# Sequence edits in a nanobody designed against peptidylglycine monooxygenase

Target, peptidylglycine monooxygenase from Rhabditida (possibly a single domain): MFFPTIFLLSLSITYPCLAWFHFGHEDPQQKQQFLPEGVQSTDLRMPSVRIEKNDTYLCTAFPLDADEEHYIVSFEPLANQHQIHHMLLFGCEMPGSDEPAWDCGEMSSSNAGYSRSPVCASQPDIIYAWARGAPKLNLPKGVGFRVGGEANSQFLVLQVHYMHQMKGEDNSGVRLLHTEEPQPRMAGTLLLATDGRMAPKKTV

Starting binder, a 116-residue nanobody (VHH): EVKLVESGGGLVQPGGSLRLSCAASGSISNFYQMGWYRQTPGKQRDLVADIDVYDITNYGDSVKGRFTISRDNTKNTVYLQMNSLKPEDTAVYYCYGRPYVSSNYWGQGTQVTVSS

Co-folded model of the target and the binder:
């Protein structure tokens, strides 16, 4: 028999097949199943909202853990590109509403079924912005956006801008990769300041 | 700090059923994900089941079709219904809960023993 060969011949080949199934030297590229050690994934999504008017802005809030800070290292849009114009992620001390979703659009655009409120009860901090067509954002190695714990923000608020009314419900949002490991550099606004290294004037 | 307390473990015959409960000291709506791991002495913890805030469930291969995870937000409790129990299901079962952007919180564990 000969068909011992199935396993022998193909041990290189069956081996590749078994390696596919066992744990393989030739890792099957199962995307989304690979997270680096100590990195977690969290999806922040709209709570199955309905969009009955064009140009609708909806918000939803997610509590942070006041006892532990984490560092966001990646932001991935989870959006239907044909329906979503942009998404923003804010840090808030308190959300503008305690409803599951609310209309956080400016002025005049009211939606039946959603109460109007601002994004945050106080000054919002923008953490992430995505516009239709943009790729996911991986922060540089060693860079993280600090949230939770002693940070002023106690909530994340997702704002989604829908261009058009739509049939059915939407649960678009943002996937965060985050870690408890402190990063050497924190993401934020880089202030590029000239220190005024022009030669000082001879007078004064 | 939130505490997680497991209950419902015990001794059961093969083919029997148990229902584990994990009660949280606070609202479980603050957890992005809750679930169960199990551990036998000398082995790594294995995923049994988890459920996220979007009701997406995930099961370990050895328990699919036999175990069901559910949650009750009004009781701040997550349940694991275990049916058709086998001796191989004998382990300490740990509840866990993960806040949105945070590390896991763990219970102390409850023993499940499946034996004639």

The site spans target strand residues Q40 to R45, A61 to P63, H70, V147 and H178, along with loops carrying L64 and the acidic D65, E68 and E180. Binder Y32 in CDR1 and Y54 in CDR2 lie along the Q40 to R45 strand, while CDR3, from R98 to Y105, meets both hydrophobic and acidic parts of the site. Numbering is sequential along each chain and follows no antibody scheme.

All structures and effects of edits here are computed predictions, not measurements. Each variant is built on, and compared with, the best design so far, called the incumbent.

## Y54->F + Y100->Q

With Y54->F in CDR2 and Y100->Q in CDR3, the nanobody is predicted to bind far worse. In the incumbent, binder Y54 rests against target D43 and R45 and hydrogen-bonds to their backbone, while binder Y100 covers target T42, L44, F62 and P63. Phenylalanine lacks the hydroxyl for those bonds, and glutamine offers a polar amide to a largely hydrophobic patch. Either could be responsible, but the edits come together and the variant cannot be placed reliably on the target. Neither is kept.

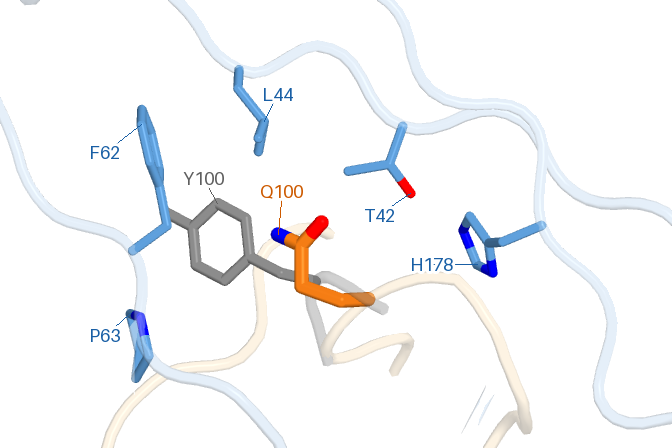
Y100->Q laid onto the incumbent's pose near target T42, L44, F62 and P63, with the old side chain gray, the new one orange and target residues blue. Throughout, dashed lines are the polar contacts of just the one model drawn; a bond that most other predictions lack is treated as absent in the text.

## S103->N

S103->N in CDR3 makes binding far less likely, by the model. Binder S103 hydrogen-bonds to target E68, H70 and E180. Asparagine still reaches E68 and E180, but exchanges H70 for target Q40. Meanwhile, binder R98 loses its packing against Q40 and its bonds to target T42 and H178. The longer amide may therefore disturb a nearby network in making its own bonds. Serine stays.

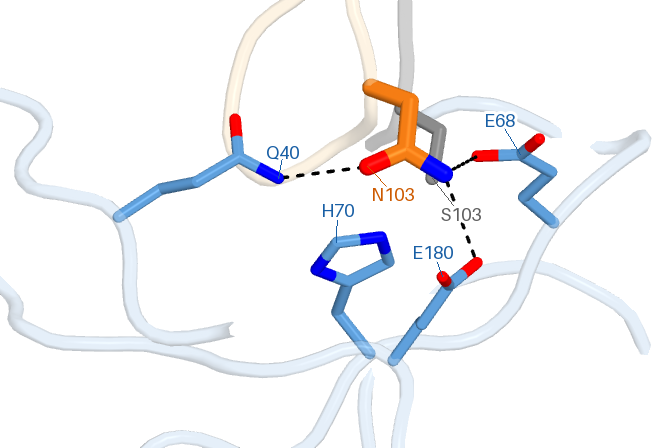
S103->N among target Q40, E68, H70 and E180.

## S102->Y

The CDR3 edit S102->Y is predicted to bind far worse and is dropped. Binder S102 sits against target D65 and hydrogen-bonds to both D65 and E68. The model finds no dependable arrangement for the variant, so its contacts are unknown. Tyrosine carries its hydroxyl much farther from the backbone, and probably cannot serve these carboxylates as serine does.

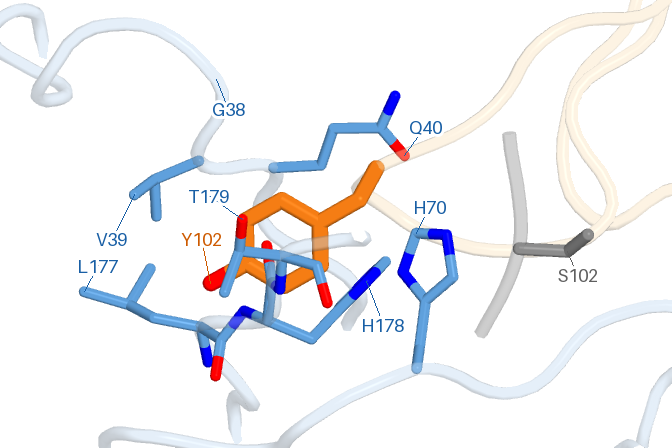
S102->Y laid onto the incumbent's pose, with target residues including Q40, H70 and H178.

## N30->R

Predicted binding is worse after N30->R in CDR1. Binder N30 only grazes target P63, and arginine makes similarly faint contact with P63 and D65, forming no salt bridge. Elsewhere, hydrogen bonds from binder R98 to target H178 and from binder S103 to target H70 disappear. In this sequence, the arginine seems to gain too little to offset the CDR3 losses. The starting design remains the incumbent.

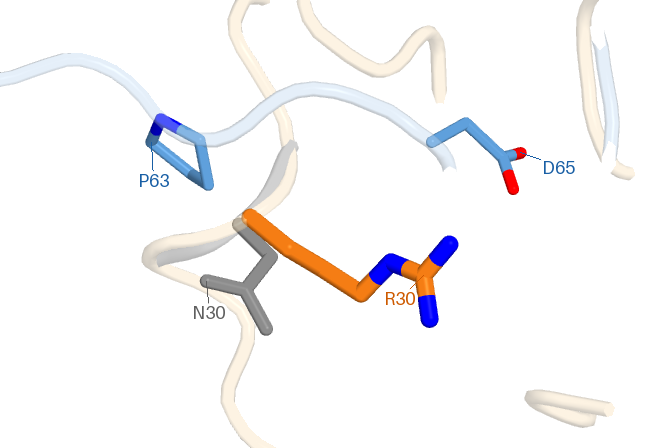
N30->R beside target P63 and D65.

## Y54->Q

By the model, the nanobody with Y54->Q is far less likely to bind. Glutamine gives up the tyrosine's hold on target D43 and R45 and merely brushes target P47 and S48. The binder shifts, its Y32 losing target D43 and its R98 no longer lying against target Q40. New packing between binder S102 and target E68 does not compensate. This suggests that a polar group without the ring cannot anchor CDR2, and the edit is discarded.

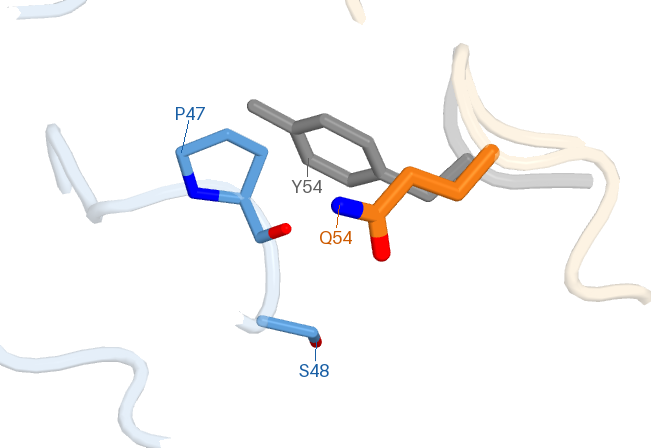
Y54->Q near target P47 and S48, with the old binder laid onto the new pose.

## Y32->E

Y32->E in CDR1 gives far worse predicted binding and is not retained. Binder Y32 lies across target T42 and D43 and hydrogen-bonds to the D43 backbone, whereas glutamate finds no lasting contact. The pose moves, and binder Y54 loses its bonds to the backbone of target D43 and R45. Loss of the ring is a likely cause, perhaps compounded by a negative charge near D43.

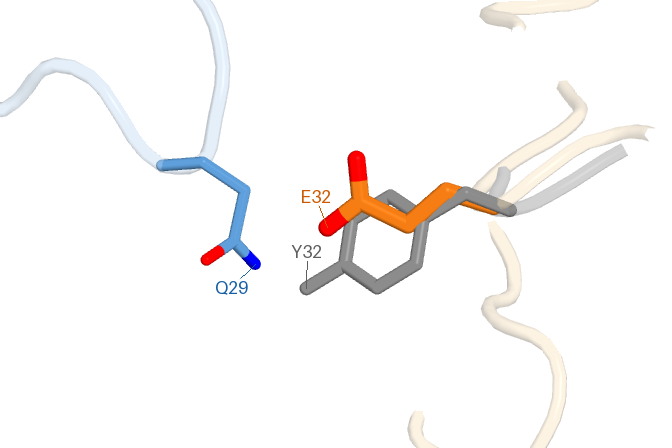
Y32->E with target Q29, the old binder laid onto the new pose.

## Y32->E + D55->G

Combining Y32->E with the CDR2 edit D55->G also leaves the nanobody far less likely to bind, by the model. In a shifted pose, binder E32 forms a salt bridge with target K31 in place of the tyrosine's strand contacts. Binder Y54 loses target D43 and its packing against R45. Binder position 55 has no stable contact before or after. The salt bridge apparently cannot replace the aromatic grip on the strand, and the pair is dropped.

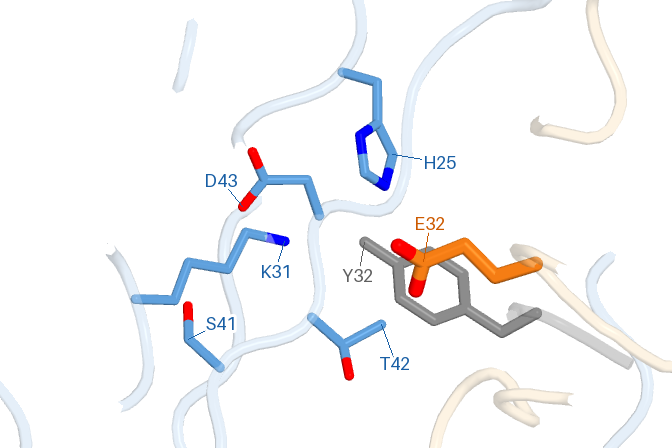
Y32->E with target H25, K31, S41, T42 and D43.

## S103->D

The S103->D variant is predicted to bind far worse. Its position on the target is too uncertain to assign contacts. The serine it replaces bonds to target E68, H70 and E180, so aspartate would bring a carboxylate close to acidic side chains while removing a hydrogen-bond donor. Repulsion is a plausible contributor, although the result with neutral asparagine suggests that geometry also matters. The incumbent stands.

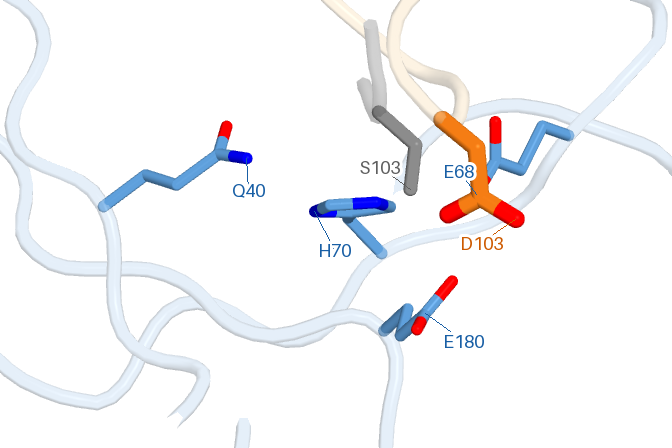
S103->D laid onto the incumbent's pose among target Q40, E68, H70 and E180.

## S102->Q

With S102->Q, the model finds binding far less likely. Glutamine lies against target D65 and E68 but does not reproduce the serine's hydrogen bonds to them. The pose changes, binder R98 loses its bond to target H178, and binder V101 parts from target V147. Together with the tyrosine result, this points to a need for a short donor here. Binder S102 is retained.

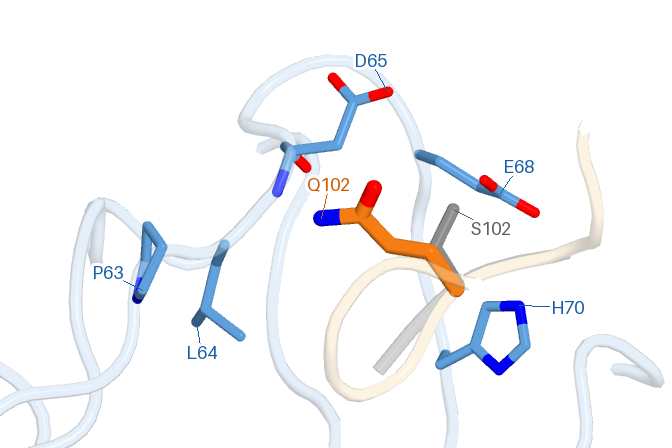
S102->Q beside target P63, L64, D65, E68 and H70.

## D55->G

On its own, D55->G is predicted to bind better, and this variant becomes the incumbent. Neither aspartate nor glycine at this CDR2 position engages the target consistently. Binder Y100 loses its backbone bond to target T42, and binder V101 its packing against target H70, so the contacts do not explain the gain. Glycine may ease the loop next to binder Y54, or removing a negative charge may suit this acidic site. Any such benefit is insufficient to rescue Y32->E in the earlier pairing.

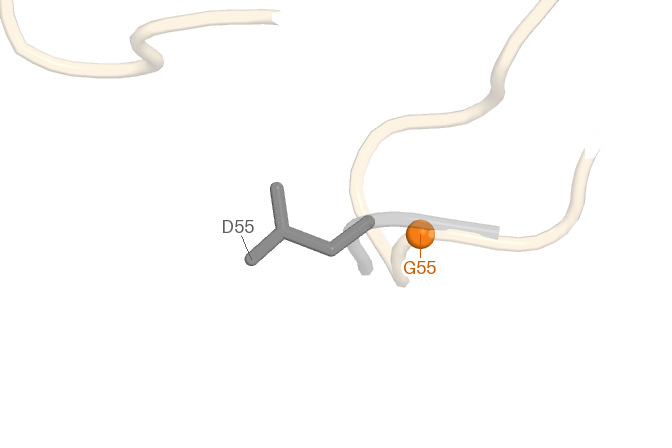
D55->G, with no target residue near enough to be drawn.

## I56->V + S103->Y

I56->V in CDR2 together with S103->Y is predicted to bind worse than the new incumbent. Valine loses the isoleucine's marginal contact with target K31. Tyrosine lies against target E68 and keeps bonds to E68 and H70, but not to E180. Binder S102 also loses its bond to E68, while binder N30 settles against target P63. A thinner polar network may account for the decline, though the edits are not separated. Neither is carried forward.

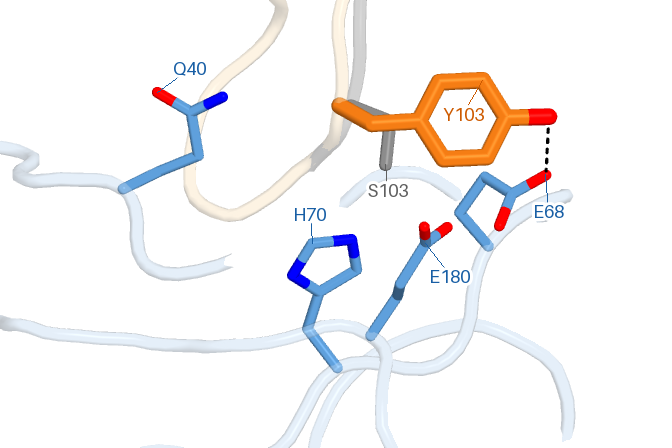
S103->Y among target Q40, E68, H70 and E180.

## Y32->D

Y32->D lowers the modelled likelihood of binding. The short, acidic side chain only skims target T42 and D43, where tyrosine packs and bonds to the backbone. Binder Y54 again loses D43, and binder R98 no longer rests on target Q40, although binder N30 gains packing against target P63. As with glutamate, the damage spreads, suggesting that binder Y32 helps hold Y54 in place. Tyrosine stays.

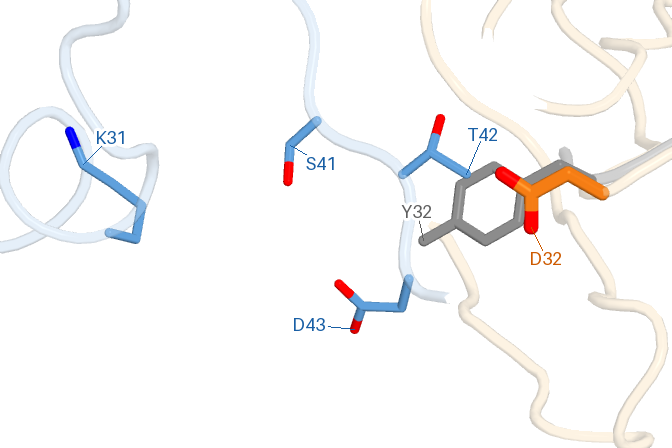
Y32->D with target K31, S41, T42 and D43.

## Y100->W + S103->G

The CDR3 pair Y100->W + S103->G is far less likely to bind, by the model, and is discarded. In the incumbent, binder Y100 covers target L44, F62 and P63, and binder S103 bonds to target E68, H70 and E180. No trustworthy pose emerges for the variant. Tryptophan may fit the hydrophobic patch poorly, and glycine removes a hydroxyl and may loosen the loop, but neither edit can be singled out.

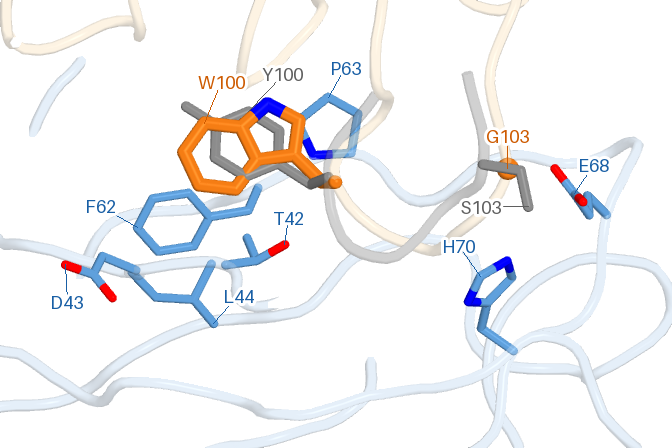
Y100->W + S103->G laid onto the incumbent's pose, with target residues including L44, F62, P63, E68 and H70.

## N30->R + Q33->I

The CDR1 edits N30->R + Q33->I give better predicted binding, and both join D55->G in the incumbent. Where asparagine only grazes target P63, binder R30 now rests against it and hydrogen-bonds to the backbone of target A61. Binder I28 gains contact with target D65, and the backbone of binder V101 bonds to target T42.

Binder position 33 has no persistent target contact as either residue, so isoleucine may act by shaping the loop. However, the earlier, unfavorable N30->R variant lacks both Q33->I and D55->G. The arginine's effect appears to depend on context, and the gain cannot be assigned to one edit.

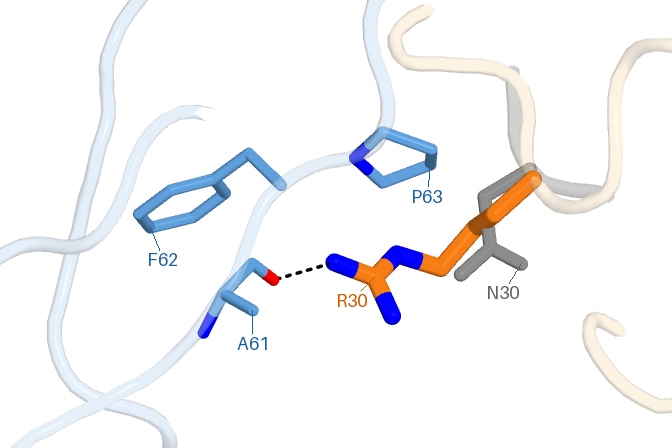
N30->R beside target A61, F62 and P63.

## Y32->L

After Y32->L, the nanobody is predicted to bind far worse. The model cannot settle on a complex, leaving the leucine's contacts unknown. Leucine is hydrophobic and uncharged, but lacks the flat ring and hydroxyl that tyrosine offers to target T42 and D43. Charge repulsion alone therefore seems unable to explain this position's sensitivity. The incumbent is unchanged.

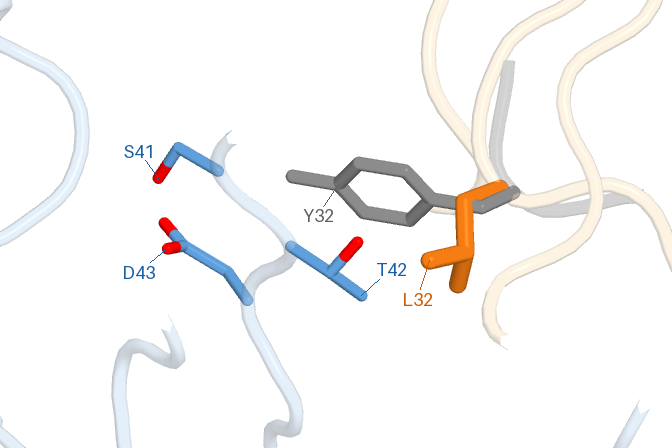
Y32->L laid onto the incumbent's pose beside target S41, T42 and D43.

## Y32->E + I56->V

Y32->E + I56->V makes binding far less likely, by the model, and is not kept. Glutamate retains only slight contact with target T42 and D43, and binder position 56 has no steady partner before or after. Binder Y54 loses target D43 and its packing against R45, meeting target P47 instead. The resemblance to Y32->E alone implicates the lost tyrosine, though a contribution from valine cannot be excluded.

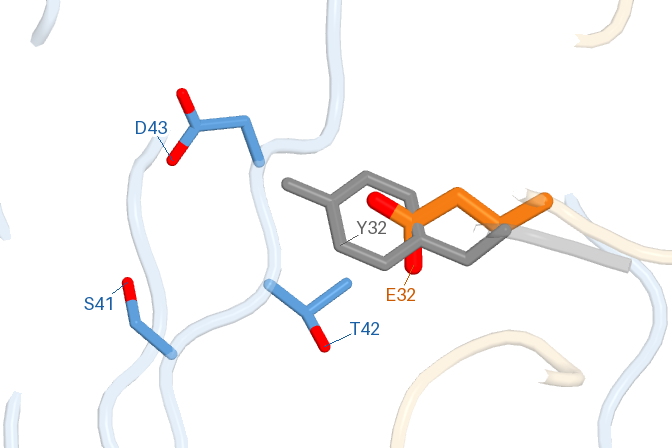
Y32->E beside target S41, T42 and D43.

## N30->R + Q33->I + D55->G

The best design overall carries N30->R + Q33->I + D55->G. It is predicted to bind far better than the starting nanobody, and its interface is modelled with confidence.

Final sequence: EVKLVESGGGLVQPGGSLRLSCAASGSISRFYIMGWYRQTPGKQRDLVADIDVYGITNYGDSVKGRFTISRDNTKNTVYLQMNSLKPEDTAVYYCYGRPYVSSNYWGQGTQVTVSS

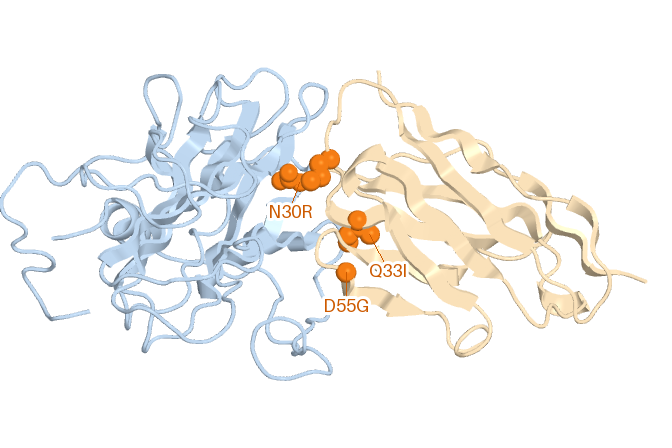
The final complex, with the target pale blue, the binder pale orange and the side chains changed by N30->R + Q33->I + D55->G as orange spheres.

## What the target wants from a binder

The predictions favor tyrosines at binder positions 32 and 54, combining ring packing with hydrogen bonds to the target backbone at D43 and R45. In CDR3, they favor keeping the aromatic Y100 over target L44, F62 and P63, although it is only edited in pairs. Small hydroxyl side chains at binder 102 and 103 suit target D65, E68, H70 and E180. Binder R98 bonds to target S41, T42 and H178, binder V101 supplies hydrophobic contact with target L64 and V147, and binder P99 and Y105 meet target D65, but alternatives at these positions are untested.

The predicted gains lie beside this core: glycine at binder 55 and, with it, arginine at 30 paired with isoleucine at 33. The predictions disfavor acidic residues or leucine at binder 32, glutamine at 54, and larger or acidic replacements for the serines at 102 and 103. They favor adding contacts at the rim while preserving the tyrosines on the strand and the serines at the acidic loops.